User: The target is a bacterial PadR family transcriptional regulator: MARRLEDLRGSLDLVILKTLSLAPTHGWGIGQRIRQMSSGVLEVNQGSLYPALQRLEKQGLIRSDWGTTDNNRRARYYRLTPSGRRALGDEIDSWERFAEGLGAVLRST
The starting nanobody is: QLQLVESGGGLVQAGGSMRLSCAASRRIVLNTIGWHRQAPGKQRELVAKIRFDDIYYADSVKGRFTISRDNTKNTVYLQMNSLKVEDTAVYYCAATGNFNGIRQWGQGTQVTVSS

A model of the two together, with the target as the first chain:
């Protein structure tokens, strides 16, 4: 599934922000948590994950620091900033409004 | 509800410059924002779009137009230099939804380039 993510870049960004809203996470952990949260339906291409983290950090939506994994190895940990939390909220609100509107149309007589 | 309002259009002589603004009613940092234009009797065409640092320009405007964004003001700009009569059109701002690809449009601003 090499190129099915191009129109889904916004979805990857939002899923990353959502994952980090629950807890700060290192890069490998983000992919694992996305798979877990989606019950295995979503997989993150590793070539897409780090560029997404870079663009989100450049825009101030996430922030990273060095930390230590459970195996005493250095890893870069990412966390959601206040700006990232607000942007995530706006996008979730937009989705909920769309889903509600679509439901209303589908129920119309 | 996301609303987009364009401004900055008007009359300008060929060779001149003009800057258009697209103000959003809420944060658009995660959205693709594009400028489109429609000349009389023509179909609406994409001119430029921006998402984060990813920028696209139509061949007809490359090197003359610059799109930029100010996330603190929720505003996207289109700087138009070396304007040609062929650039005369109504310019529309659009935001593309992250979940469904549906575009939200502004009402447009007229740009008229006189020779």
């Amino acid at each position: 599934m090499a190129r099915r993510l191009e129109d889904l870049r916004g979805s990857l960004d939002l899923v990353i922000l959502k994952t980090l809203s629950l807890a700060p996470t290192h890069g490998w952990g983000i992919g694992q948590r996305i798979r877990q949260m989606s019950s295995g339906v979503l997989e993150v291409n590793q070539g897409s994950l780090y560029p997404a983290l870079q663009r989100l950090e450049k825009q101030g939506l996430i922030r990273s620091d060095w930390g230590t994994t459970d195996n005493n190895r250095r890893a870069r940990y990412y966390r959601l900033t206040p700006s990232g939390r607000r942007a995530l909220g706006d996008e979730i609100d937009s989705w909920e409004r769309f889903a509600e509107g679509l439901g209303a149309v589908l129920r119309s007589t | 509800q996301l609303q987009l309002v364009e401004s900055g259009g008007g009359l300008v002589q060929a060779g001149g410059s003009m800057r258009l603004s697209c103000a959003a009613s809420r944060r658009i940092v995660l959205n693709t924002i594009g400028w489109h234009r429609q000349a009389p009797g023509k179909q609406r065409e994409l001119v430029a779009k921006i998402r984060f640092d990813d920028i696209y320009y139509a061949d007809s405007v490359k090197g003359r137009f610059t799109i930029s964004r100010d996330n603190t003001k929720n505003t996207v700009y289109l700087q138009m230099n070396s304007l040609k009569v062929e650039d005369t059109a109504v310019y529309y701002c659009a935001a593309t939804g992250n979940f469904n690809g549906i575009r939200q449009w502004g009402q447009g601003t007229q740009v008229t380039v006189s020779s």
Where do they meet?

Model: Along a mostly helical target surface, where Leu14, Leu17, Trp95 and Phe98 lie among charged residues such as Arg9, Asp13, Asp90 and Glu91. All structures and outcomes here are computed, with nothing measured. Numbering runs sequentially along each chain, without an antibody scheme.

User: Is the N98Y candidate better, worse or tied?

Model: Far worse than the start, as predicted. In CDR3, Asn98 touches target Gly10 and Leu14 and hydrogen-bonds to Glu91. Tyrosine yields no reliable pose, perhaps because its ring is too large.

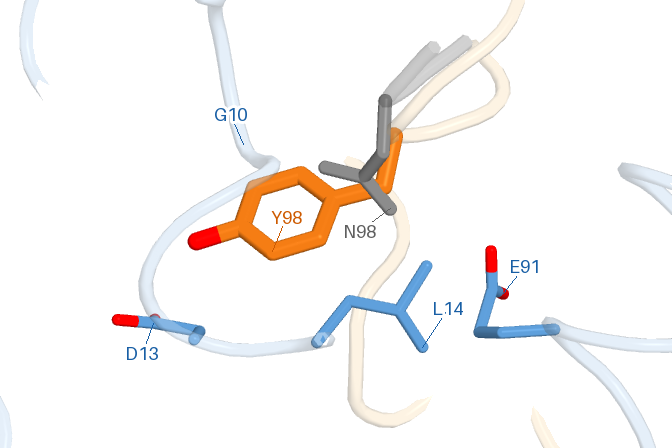
N98Y, with the old side chain gray, the new one orange, and target Gly10, Leu14 and Glu91 blue. Here and below, any dashes link polar atoms that lie close in one sampled model; the description keeps to bonds found in a majority of the models.

User: Would R26I/L30Q loosen the nanobody's hold?

Model: Yes, the predicted hold loosens greatly. In CDR1, Arg26 forms a salt bridge with target Glu91, while Leu30 rests against target Leu17, Leu61 and Ala87. The candidate cannot be placed confidently, and losing either the charge or the hydrophobic packing could be responsible.

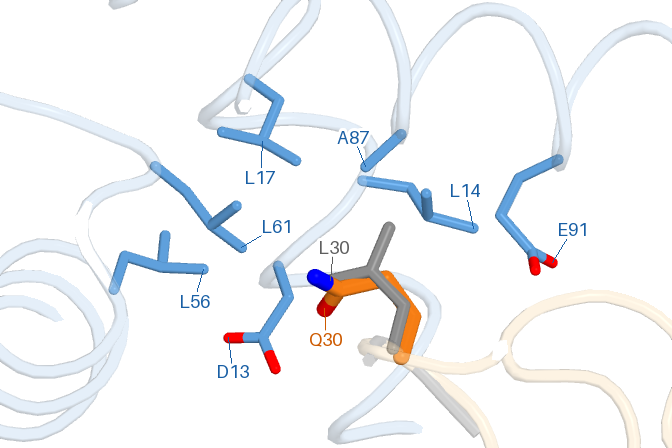
L30Q laid onto the earlier pose, near target Leu17, Leu61 and Ala87.

User: Does R26P/R27T favour or disfavour binding?

Model: It strongly disfavours predicted binding. Binder Arg26 and Arg27 pair with target Glu91 and Asp90 respectively. Neither replacement can offset those acids, proline may also bend the loop, and no dependable complex emerges.

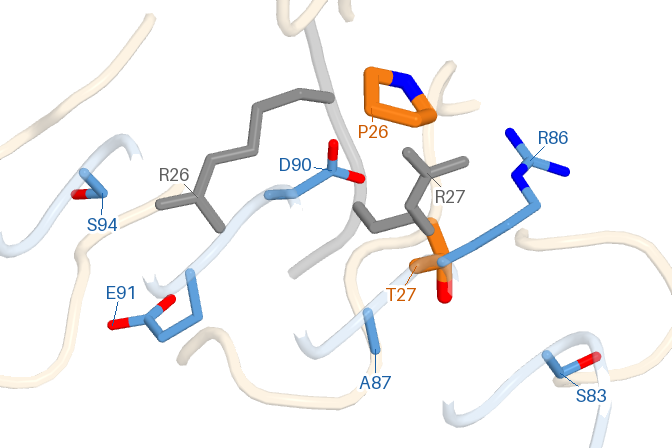
R26P/R27T beside target Asp90, Glu91 and Ser94.

User: How does R27I/N98W rank?

Model: Far worse in the prediction, with no settled pose. It removes the charge facing target Asp90 and adds a bulky ring near target Gly10 and Leu14. Either could hurt.

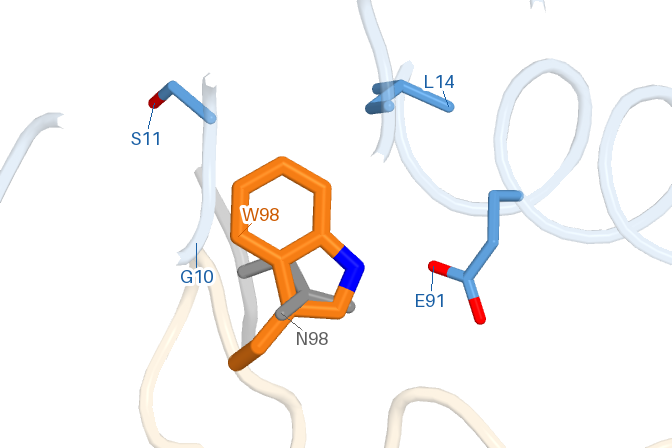
N98W beside target Gly10, Ser11, Leu14 and Glu91.

User: Would you expect N31F to weaken the grip?

Model: Yes, the modelled grip is much weaker. CDR1's Asn31 hydrogen-bonds to target Glu91, which a phenyl ring cannot do. The new placement is uncertain, but this spot probably prefers something small and polar.

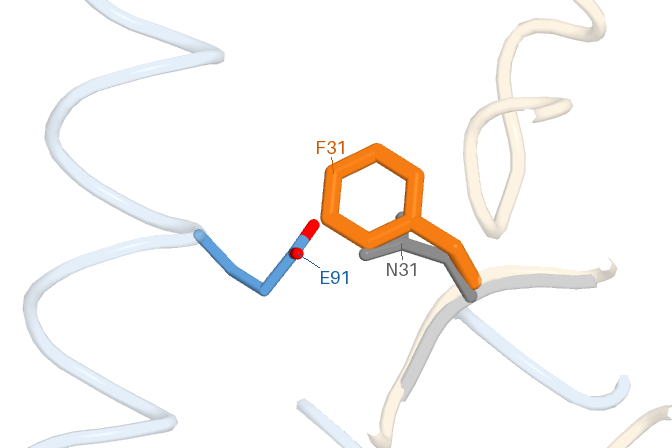
N31F laid onto the earlier pose, near target Glu91.

User: Does R27N/N31H help or hinder binding?

Model: It greatly hinders predicted binding. The residues that bond to target Asp90 and Glu91 change together, and without a trustworthy pose their effects cannot be separated.

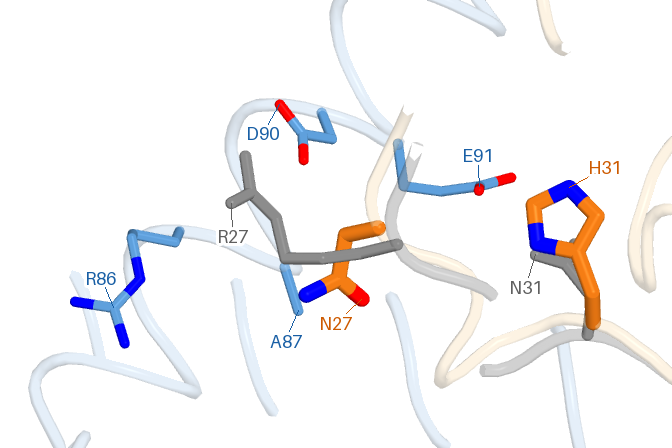
R27N/N31H beside target Arg86, Asp90 and Glu91.

User: Better, worse or a tie for R103L?

Model: A predicted tie, so the start remains the best design so far. Neither arginine nor leucine holds a steady target contact from this CDR3 position. Binder Asn98 gains a backbone hydrogen bond with target Ser11, without evident benefit.

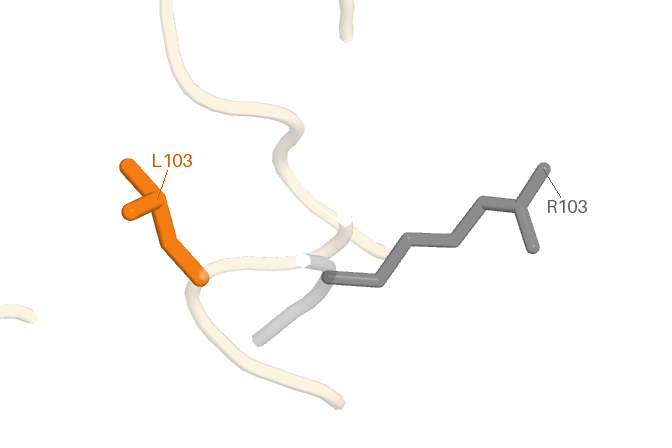
R103L, with the old binder laid onto the new pose.

User: Would R51Y/F99L loosen the hold?

Model: No, it tightens the predicted hold, and both mutations carry forward. CDR2's Arg51 pairs with target Asp13 but sits near the positive Arg9 and Arg55. Tyrosine hydrogen-bonds to that aspartate and lies against target Arg9 and Gly10, plausibly relieving repulsion. In CDR3, Leu99 keeps phenylalanine's contacts with target Leu14 and Trp95 and adds Ser11, while binder Asn98 leaves target Leu14. Neither mutation can be credited alone.

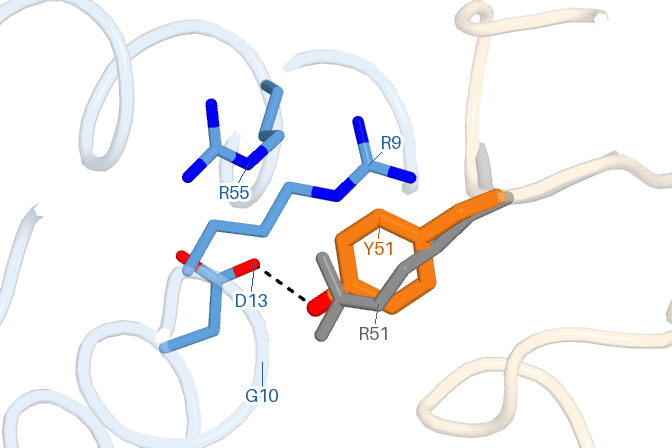
R51Y beside target Arg9, Gly10, Asp13 and Arg55.

User: Is L30I/I102V favourable for binding?

Model: It is predicted to be unfavourable against the best design so far. Binder residue 30 still meets target Leu17, Ala87 and Glu91, and CDR3's residue 102 still meets target Phe98. Binder Asn98 even gains a hydrogen bond to target Gly10, so the contacts do not explain the decline.

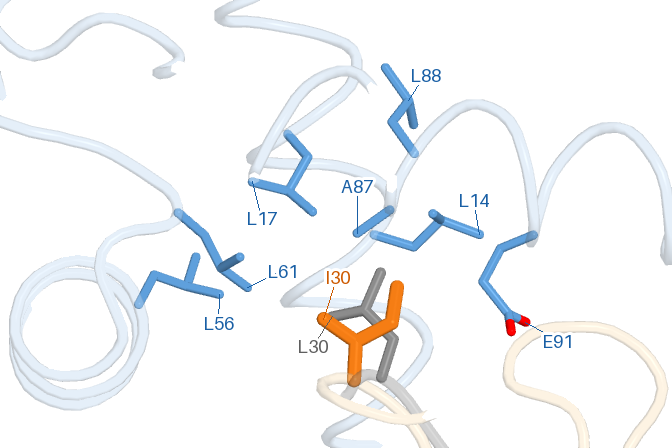
L30I beside target Leu17, Ala87 and Glu91.

User: How would you rate R27N/Y51R?

Model: Far worse, as computed, with no convincing pose. It removes the partner for target Asp90 and restores a positive charge near target Arg9. The start docks with Arg51, which casts suspicion on R27N without isolating it.

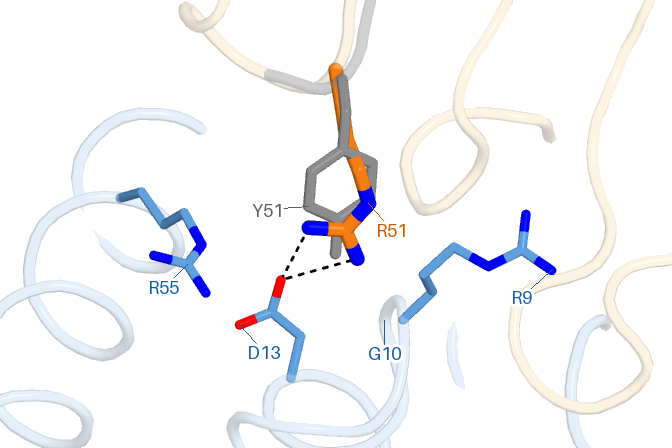
Y51R beside target Arg9, Asp13 and Arg55.

User: Should G101I weaken the hold?

Model: No, the modelled hold strengthens, making this the best design so far. CDR3's Gly101 has no steady contact, and isoleucine only grazes target Phe98. Nearby, binder Asn98 gains hydrogen bonds and packing with target Ser11, binder Leu99 leaves target Ser11 and Leu14, and binder Asn100 leaves target Phe98. Replacing flexible glycine may help by reshaping the loop.

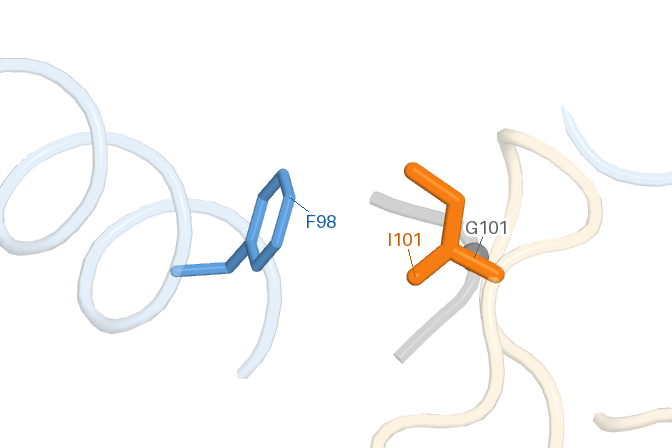
G101I beside target Phe98.

User: Does N98P/R103Y favour binding?

Model: It favours predicted binding, and both mutations are kept. Pro98 gives up asparagine's hydrogen bonds to target Ser11 but nestles against Ser11, Leu14 and now Trp95. Binder Arg103, by this stage, pairs with target Glu91 and touches Phe98. Tyrosine instead lies along target Glu91, Ser94 and Trp95, hydrogen-bonding to Glu91 and the Trp95 backbone. Both rings seem to fit this helical surface, though their separate contributions are unknown.

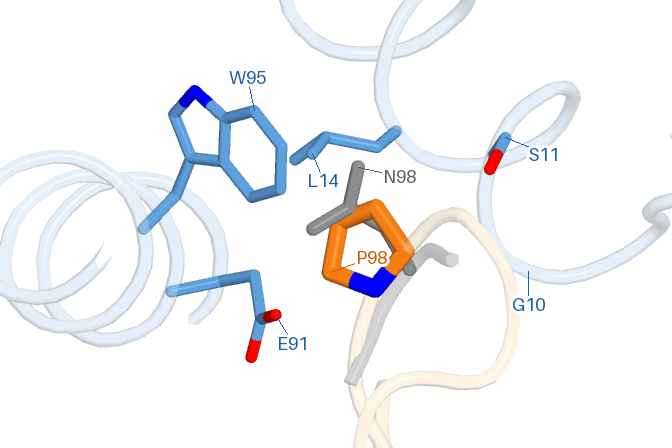
N98P beside target Ser11, Leu14 and Trp95.

User: Is V29A/F52H better, worse or level?

Model: Far worse by prediction. CDR1's Val29 touches target Gln59 and Leu61, whereas alanine reaches only Leu61. CDR2's Phe52 covers target Arg55, Leu56, Gln59 and Leu61, and histidine loses both leucines. Together they probably leave this hydrophobic patch poorly covered.

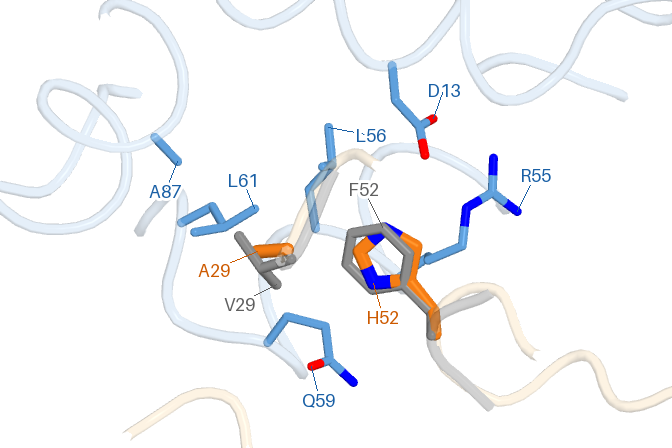
V29A/F52H beside target Arg55, Leu56, Gln59 and Leu61.

User: Would L30W slacken the grip?

Model: Yes, the expected grip slackens sharply. Binder Leu30 fits against target Leu17, Ala87 and Glu91. Tryptophan gives no credible pose, suggesting that it overfills the space.

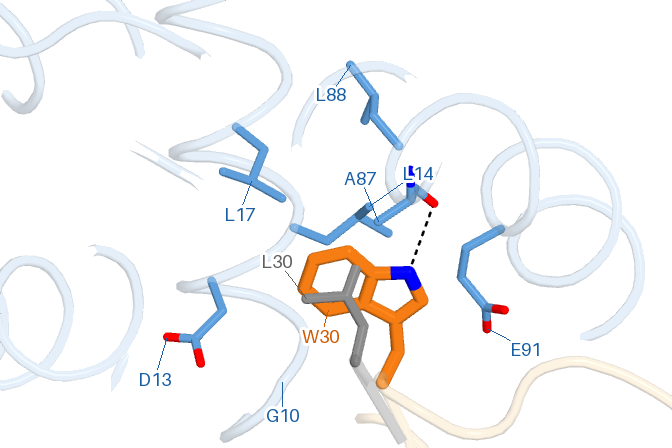
L30W beside target Leu14, Leu17, Ala87 and Glu91.

User: What does V29A/L99V do for binding?

Model: It disfavours predicted binding. Shortening binder Val29 loses steady contact with target Gln59 and Leu61. Binder Val99 still touches target Trp95 but lacks leucine's backbone hydrogen bond to target Ser11. Either loss may matter.

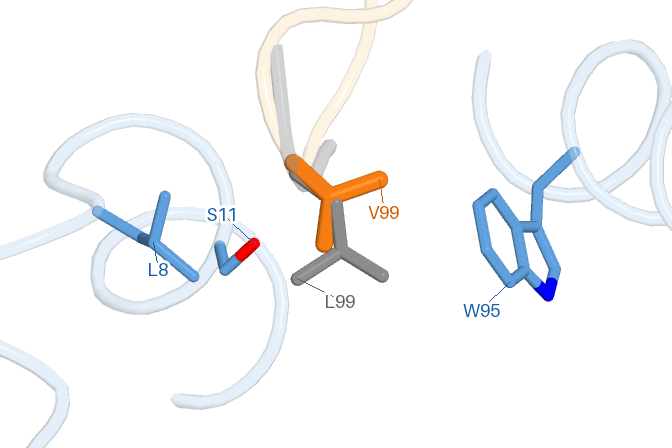
L99V beside target Leu8, Ser11 and Trp95.

User: Where does V29S/Y103L rank?

Model: Far worse, as modelled. Binder Ser29 trades valine's packing against target Gln59 and Leu61 for a faint brush with Leu61 and Ala87. Binder Leu103 retains only target Ser94, losing tyrosine's hydrogen bonds, and binder Arg27 loses its backbone bond to target Asp90.

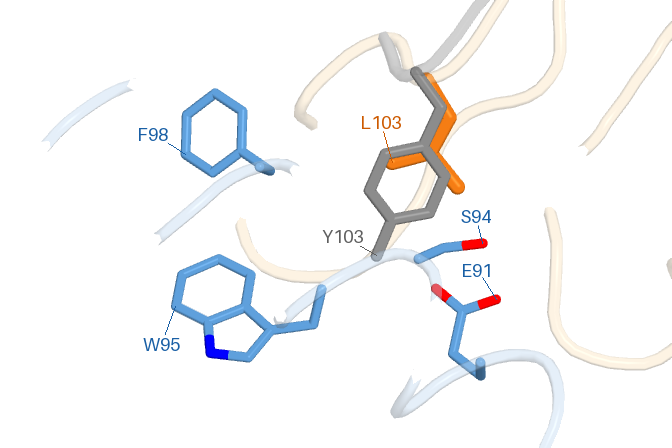
Y103L beside target Glu91, Ser94, Trp95 and Phe98.

User: Which design ranks highest overall?

Model: The one carrying R51Y/N98P/F99L/G101I/R103Y, which is predicted to be far better than the start and has a confidently modelled interface.
Its sequence is: QLQLVESGGGLVQAGGSMRLSCAASRRIVLNTIGWHRQAPGKQRELVAKIYFDDIYYADSVKGRFTISRDNTKNTVYLQMNSLKVEDTAVYYCAATGPLNIIYQWGQGTQVTVSS

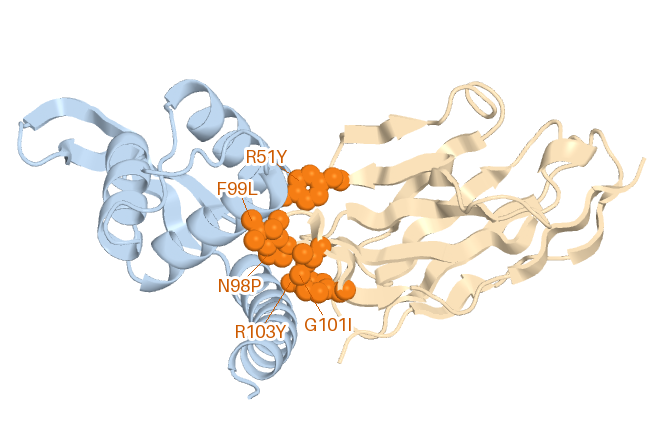
The whole final complex, target pale blue and binder pale orange, with side chains that differ from the start as orange spheres.

User: What does this target want from a binder?

Model: The predictions favour positive and polar CDR1 groups, Arg26, Arg27 and Asn31, facing target Asp90 and Glu91. They favour medium-sized aliphatic side chains at binder positions 29 and 30, with aromatic Phe52, over target Leu17, Leu56 and Leu61.

In CDR2, neutral, hydrogen-bonding Tyr51 appears to suit the mixed charges of target Arg9 and Asp13. Binder Asp53 and Asp54, never varied, pair with target Lys58 and Arg9. The favoured CDR3 sets compact Pro98 and nonpolar Leu99 and Ile101 along target Leu14, Trp95 and Phe98, with binder Tyr103 supplying both packing and hydrogen bonds.

The predictions argue against large aromatics at binder positions 30, 31 and 98. Less directly, because those mutations come in pairs, they also argue against removing the CDR1 arginines, shrinking Val29, or replacing the binder's Phe52 or Tyr103.